Student: The target is a helix-turn-helix domain-containing protein from Corynebacterium, possibly just one domain of it: MTTYYMTKDVADIFGIQVSDVAYWCRAGHLKAMPRTSPGQPWRIPKSEVERLAEEGLPPSRRTLERP

The starting binder is a nanobody, numbered sequentially along its chain: DVQLVESGGGLVQAGGSLRLSCAASGFTFSTYLMYWGRQAPGKGREWVSGINKRGDSTAYASSVKGRFTISRDNAKNTLYLQMNNLKPEDTALYYCVKFTLYWDEDTDRYKGDNYWGQGTQVTVSS

The predicted pose of the binder on its target:
């Protein structure tokens, strides 16, 4: 396993904003590689890109429960 | 052969509501992740909301959370977007989007392949 995707790469793949992808990493909705410092970029495994495409995008940062 | 036809747009006052529909044909609708996208005048395309194959997992851009609701009816091959509490900044051409993940052999990486419909115009006046 040598291929990682940055937040911009994932955003480009799915046509979404980088900030949403970064949020998913911080919130644990995307299982990025562990970071050793807060400034390190998120590294997203290929398997998570495959999972997103197969199972759908994670919940939004602000999800309202509506009837 | 793939066809996505959006409808339900129009002119509405701020605070109003609209429901968009997208009729899909030429592919097995129930096996694809679907999106709504939009493009405001003079701006790039923006992802708005997405829904998984079964319709039981949904996601929204932060700008529309709590106001928009995506849904799908796989028996009718139709995607929906319920838009409530509309604001002038929601003014845009709204597109139904079929998403496909493909492997790009030139870069040895996954890429997204998006098929966009023709769009339906939503104009929100204040």
């Amino acid at each position: 396993m040598t291929t990682y995707y940055m937040t911009k790469d994932v955003a480009d793949i799915f046509g979404i904003q980088v900030s949403d992808v970064a949020y998913w990493c911080r919130a644990g909705h995307l299982k990025a590689m562990p970071r050793t410092s807060p400034g390190q970029p998120w590294r997203i495994p290929k398997s998570e890109v495959e999972r997103l495409a197969e199972e759908g995008l994670p919940p939004s940062r602000r999800t309202l429960e509506r009837p | 052969d793939v066809q996505l036809v959006e409808s339900g747009g129009g002119l509405v006052q701020a605070g109003g509501s609209l429901r968009l529909s997208c009729a899909a044909s030429g592919f097995t609708f129930s096996t694809y992740l679907m999106y709504w996208g939009r493009q405001a005048p003079g701006k790039g395309r923006e992802w708005v909301s997405g829904i998984n194959k079964r319709g039981d997992s949904t996601a929204y851009a932060s700008s529309v959370k709590g106001r928009f609701t995506i849904s799908r009816d796989n028996a009718k091959n139709t995607l929906y977007l319920q838009m409530n509490n509309l604001k002038p900044e929601d003014t845009a051409l709204y597109y139904c989007v079929k998403f496909t993940l493909y492997w790009d052999e030139d870069t040895d990486r996954y890429k997204g392949d998006n098929y966009w419909g023709q769009g339906t115009q939503v104009t929100v006046s204040s």

What is the site like?

Tutor: It combines hydrophobic target residues, including Tyr5, Ile13, Phe14, Val49, Ala53 and Leu57, with charged ones such as Asp9, Lys46, Glu50, Glu54 and Glu55. All structures and binding effects here are a model's informed guesses, not measurements.

Student: In which direction do L33Q, N52K, F99L and Y110N together push binding?

Tutor: Downward, in the prediction. Originally, binder Leu33 rests on target Ala53 and Gly56, Asn52 grazes Glu55 and Gly56, Phe99 covers Ile13, Phe14 and Ala53, and Tyr110 lies against Tyr5, Lys46, Val49 and Glu50. The mutant has no reliable pose. Lost hydrophobic surface may be responsible, but no single replacement can be blamed.

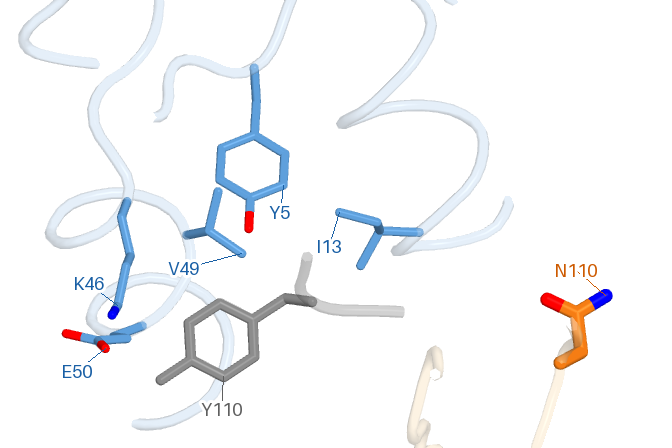
Y110N laid onto the earlier pose near Tyr5, Val49 and Glu50, with the old side chain gray, the new one orange and target residues blue. Each close-up shows one of several predicted models, with close polar atoms joined by dashes; the description keeps to bonds found in a majority of the models.

Student: Does the N52H mutant hold onto the target as well as the starting design?

Tutor: No, it is predicted to hold less well, and its placement is uncertain. Asn52, in the binder's CDR2, only brushes target Glu55 and Gly56. Such light contact explains little, though a histidine ring may be too bulky there.

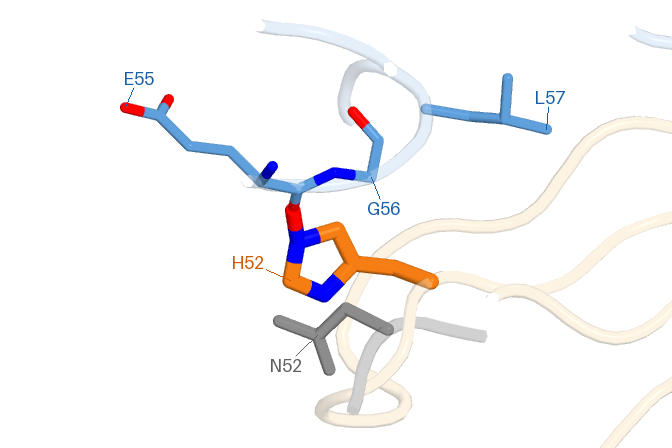
N52H beside target Glu55, Gly56 and Leu57.

Student: How would you classify binding with F99I: increased, decreased or unchanged?

Tutor: Decreased, as modelled. The CDR3 ring that covers target Ile13, Phe14 and Ala53 is gone, and no convincing pose emerges. Isoleucine is also hydrophobic, so the flat shape or reach of phenylalanine probably matters.

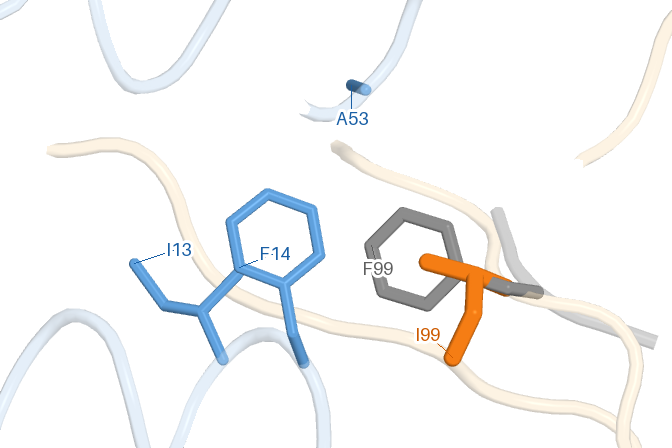
F99I with target Ile13, Phe14 and Ala53.

Student: What is your verdict on F99Y with G112A?

Tutor: Unfavourable; predicted binding falls, with no dependable pose. Tyrosine brings a hydroxyl to the target's oily Ile13 and Phe14 patch, while alanine adds a methyl where CDR3 Gly112 skims Ile13. Either could be costly.

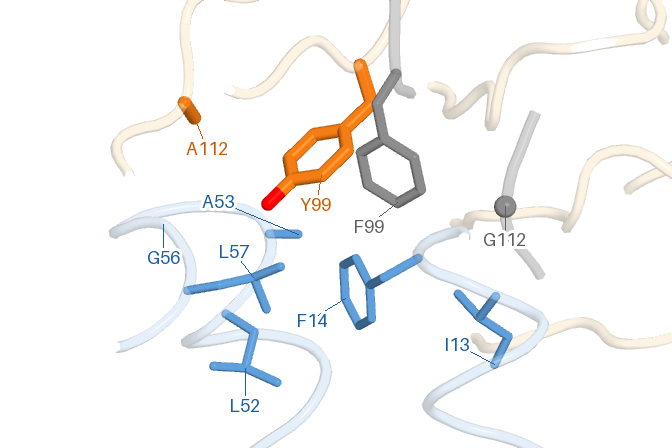
F99Y and G112A near target Ile13, Phe14 and Ala53.

Student: Tell me plainly whether S57N with Y110L helps or harms.

Tutor: It helps, by the prediction, and this mutant becomes the incumbent. In CDR2, Ser57 hardly reaches target Leu57, whereas Asn57 settles against Gly56. In CDR3, Leu110 keeps tyrosine's backbone hydrogen bond to target Tyr5 and its packing on Tyr5, Lys46, Val49 and Glu50, giving up the hydrogen bond to Glu50. Binder Leu101 also gains contact with Glu50. The ring seems dispensable, though the credit belongs to the pair.

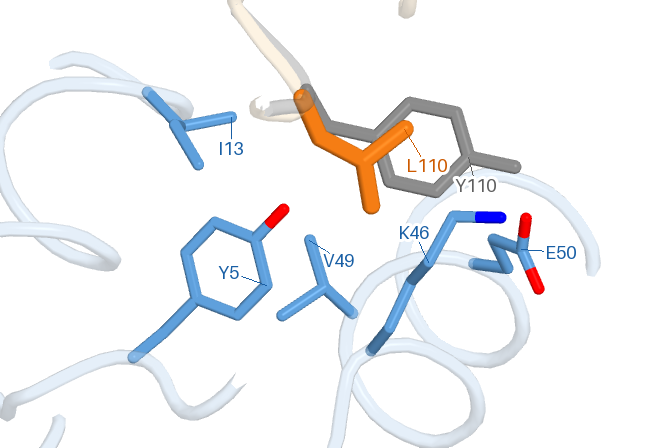
Y110L among target Tyr5, Lys46, Val49 and Glu50.

Student: Which way does L101Q move binding from there?

Tutor: Sharply downward, in the model. CDR3 Leu101 lies on target Val49, Glu50 and Ala53, and with glutamine the binder has no trustworthy placement. A polar amide presumably suits this largely nonpolar stretch of helix poorly.

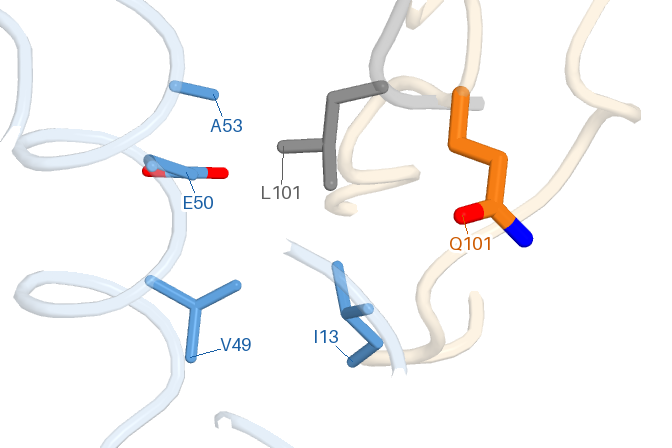
L101Q facing target Val49, Glu50 and Ala53.

Student: With K111W and G112L, does the binder hold on as well as the incumbent?

Tutor: No, its predicted hold is much weaker, and the pose is unresolved. Binder Lys111 and Gly112 both just graze target Ile13. Two bulky replacements may crowd that helix or reshape CDR3.

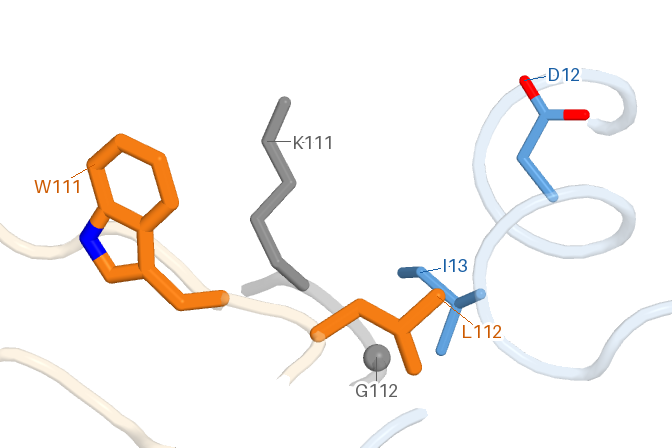
K111W and G112L beside target Asp12 and Ile13.

Student: Classify F99Y combined with G112L.

Tutor: Computed binding is greatly decreased. Binder Phe99 covers target Ile13 and Phe14 in the incumbent, with Gly112 at the edge of Ile13. The mutant has no settled pose, perhaps because both changes add bulk around the same isoleucine.

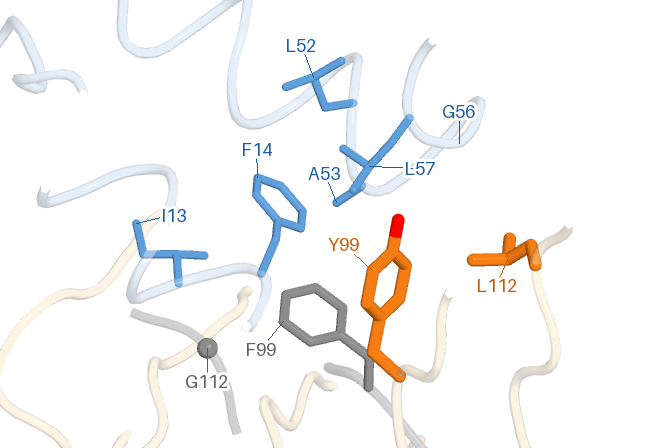
F99Y and G112L near target Ile13 and Phe14.

Student: What verdict does L33Y with G112W get?

Tutor: Strongly unfavourable for predicted binding. CDR1 Leu33 sits on the target's small Ala53, and Gly112 skims Ile13. Large rings may not fit these spots, but without a credible pose or separate mutants, that remains an inference.

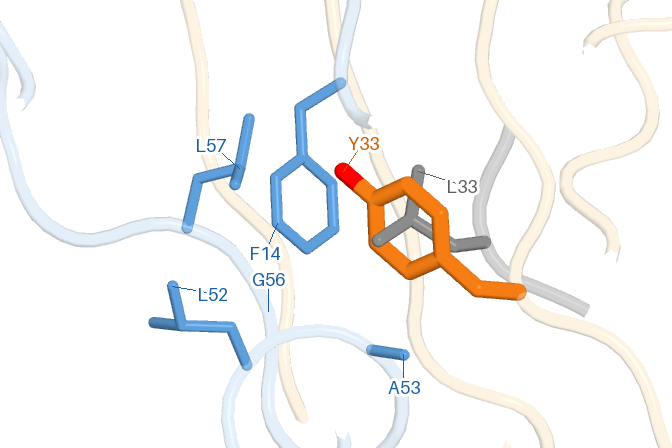
L33Y near target Phe14, Ala53 and Gly56.

Student: Do N52D and G112I help or harm?

Tutor: They harm modelled binding badly, leaving no firm pose. In the incumbent, binder Asn52 packs on target Glu55 and hydrogen bonds to its backbone. Aspartate loses the amide donor and brings negative charge to an acidic area. Isoleucine at 112 could also crowd target Ile13.

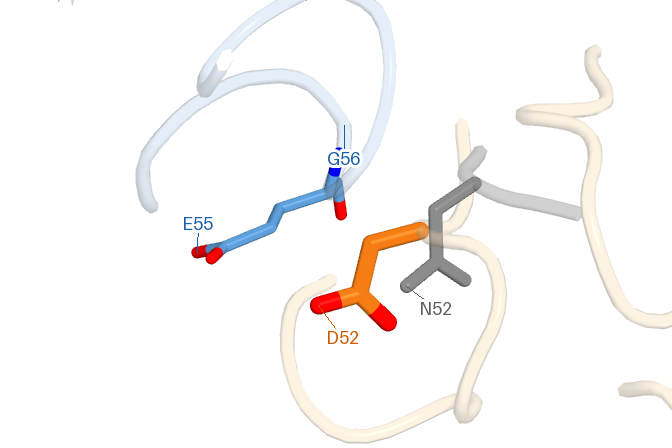
N52D beside target Glu55 and Gly56.

Student: And where does N52D with G112L push binding?

Tutor: Far downward, the model predicts, again without a clear pose. The same contacts with target Glu55 and Ile13 are at stake. Leucine in place of isoleucine brings no rescue, and aspartate's own share stays unknown.

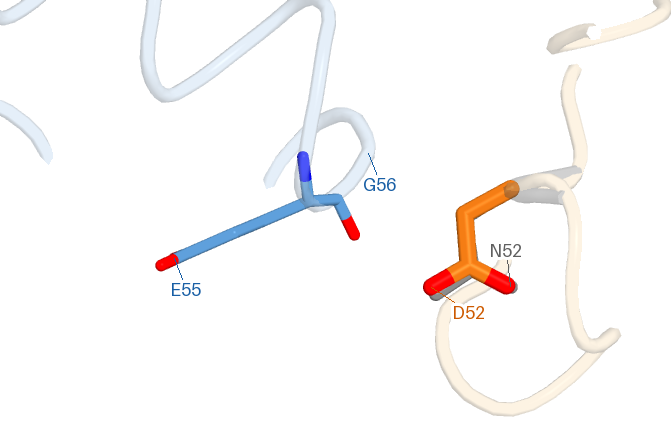
N52D laid onto the earlier pose by target Glu55 and Gly56.

Student: Does the L101F mutant keep its hold?

Tutor: No, it is expected to hold far less well. Leucine's fit on target Val49, Glu50 and Ala53 gives way to an uncertain placement. Since glutamine also loses here, the position seems to need both leucine's size and its nonpolar character.

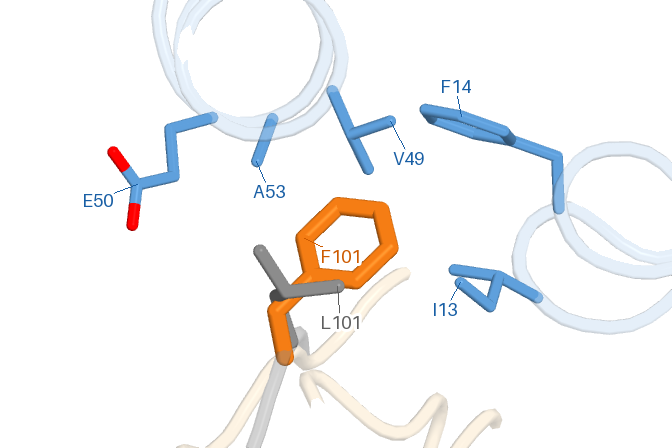
L101F with target Val49, Glu50 and Ala53.

Student: Is binding increased, decreased or unchanged by L33M?

Tutor: Increased, as predicted, making this the new incumbent. Binder Leu33 rests only on target Ala53, while Met33 reaches Gly56 too. Binder Tyr35 also recovers a hydrogen bond to the target's Phe14 backbone, present in the starting design. A slender, flexible side chain probably follows this surface more closely.

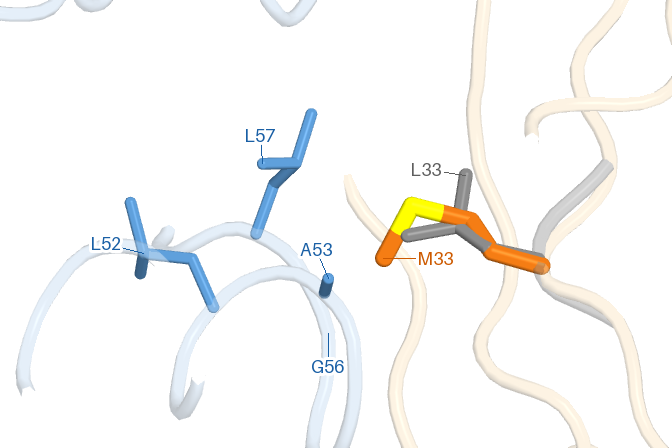
L33M against target Ala53 and Gly56.

Student: Your verdict on A59S with F99Y?

Tutor: Very unfavourable; computed binding drops and no pose is convincing. Binder Ala59, in CDR2, touches target Leu57, and Phe99 covers Ile13 and Phe14. Each replacement adds a hydroxyl to a hydrophobic contact, which may be costly to bury. Tyr99 recurs in losing mutants, but never alone.

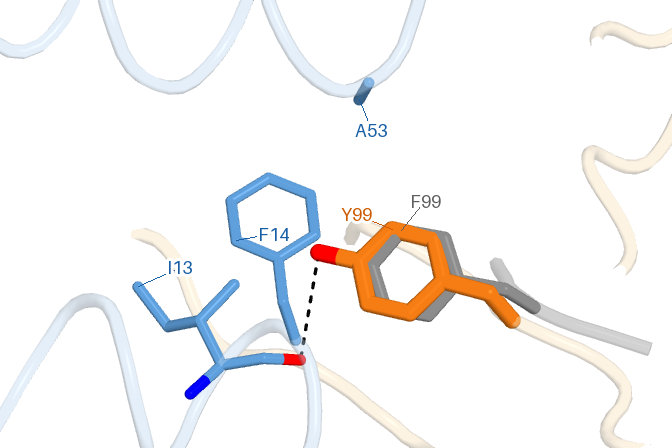
F99Y facing target Ile13, Phe14 and Ala53.

Student: Plainly, do Y35P, R54Q, F99L and L101R help or harm?

Tutor: They do severe harm in the prediction, and the binder cannot be placed reliably. Proline removes the Tyr35 side chain that bonds to target Phe14 and touches Leu57, and glutamine cannot keep binder Arg54's salt bridge to Glu55. The ring over target Ile13 and Phe14 also goes, and a charge arrives by Val49 and Ala53. Any of these could contribute.

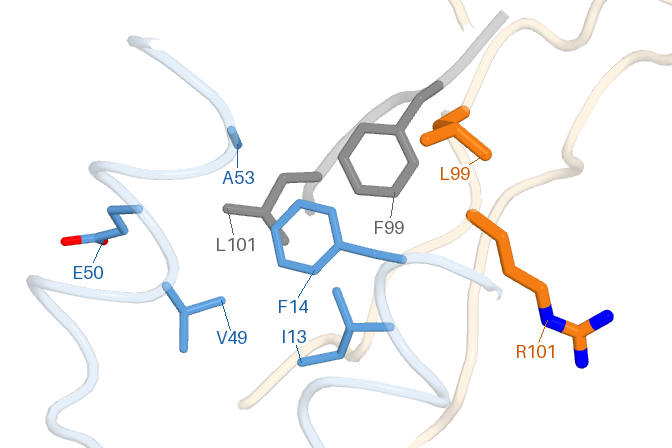
F99L and L101R laid onto the earlier pose near target Ile13, Phe14, Val49 and Ala53.

Student: In which direction do T31S, N57S, W103Y and L110Y take binding?

Tutor: Downward, as computed. Tyr110 restores the hydrogen bond to target Glu50, but binder Leu101 loses its contact there. Ser57 gives up asparagine's packing on target Gly56 and its bond to the Leu57 backbone. Tyr103 lacks tryptophan's steady contact with target Lys46, and binder position 31 has no lasting contact either way. The regained bond apparently cannot offset the losses.

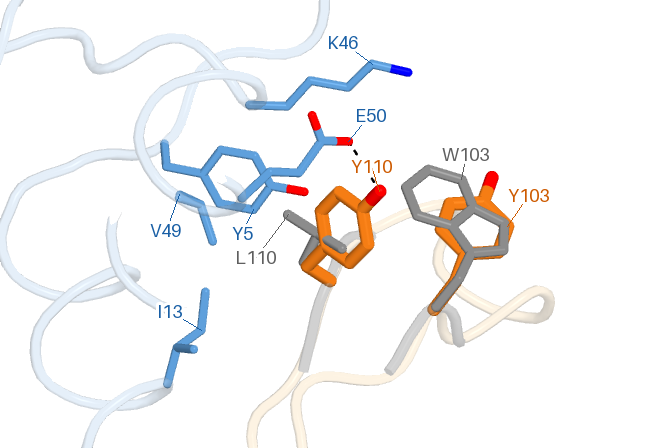
L110Y and W103Y near target Tyr5, Lys46 and Glu50.

Student: Does a mutant with T58V, D108E, G112S and D113Y hold on as well as the incumbent?

Tutor: Yes, and even better by the prediction, so it takes over. Where glycine only skims target Ile13, Ser112 packs against it and hydrogen bonds to its backbone. Glu108 newly brushes target Met1 and Thr3, Val58 loses threonine's faint touch on Leu57, and position 113 still has no steady contact. Binder Met33 gains target Phe14, while Tyr35 loses its bond there. Serine is a plausible contributor, but it is not tested alone.

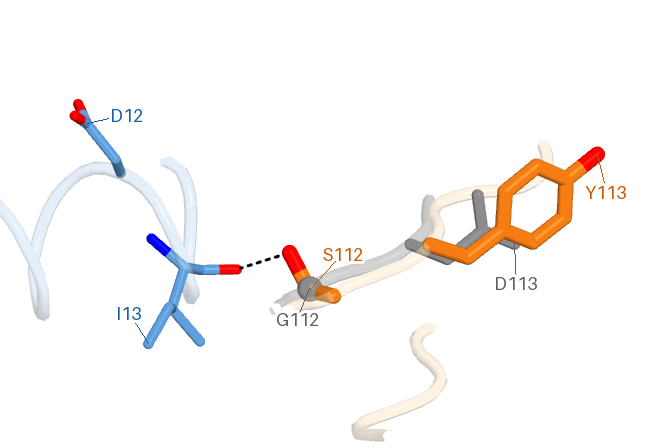
G112S and D113Y beside target Asp12 and Ile13.

Student: Which design is best overall?

Tutor: That one, carrying L33M, S57N, T58V, D108E, Y110L, G112S and D113Y. Its predicted binding is far better than the starting design's, with moderate confidence in the interface.

Its sequence is: DVQLVESGGGLVQAGGSLRLSCAASGFTFSTYMMYWGRQAPGKGREWVSGINKRGDNVAYASSVKGRFTISRDNAKNTLYLQMNNLKPEDTALYYCVKFTLYWDEDTERLKSYNYWGQGTQVTVSS

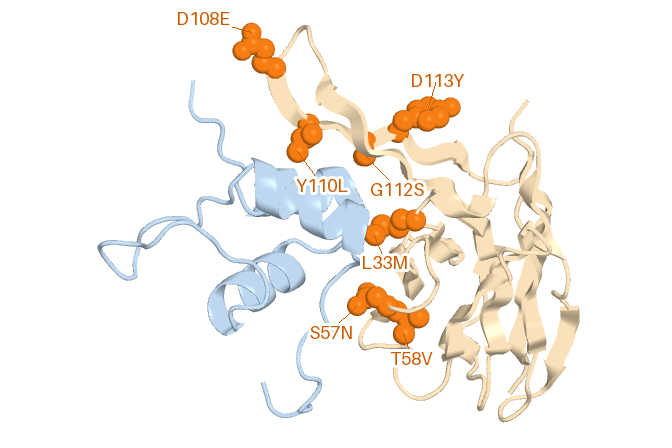
The whole final complex, with the target pale blue, the binder pale orange and side chains that differ from the start as orange spheres.

Student: So what does this target want from a binder?

Tutor: The predictions favor closely fitted hydrophobic side chains: Phe99 on target Ile13 and Phe14, Leu101 on Val49 and Ala53, and flexible Met33 across Phe14, Ala53 and Gly56. Binder Leu110 lies by target Tyr5 and Val49, Trp103 on Lys46, and Trp47 and Ala59 on Leu57.

Around these, they favor compact polar residues, with binder Asn52 and Ser112 bonding to target backbone and Asn57 against Gly56. Binder Lys53 and Arg109 pair with target Glu54 and Asp9, though neither is varied.

The clearest things to avoid are isoleucine at 99, glutamine or phenylalanine at 101, and histidine at 52. Bulk at 112, tyrosine at 99 and aspartate at 52 also look unfavourable, but only on the evidence of combined replacements.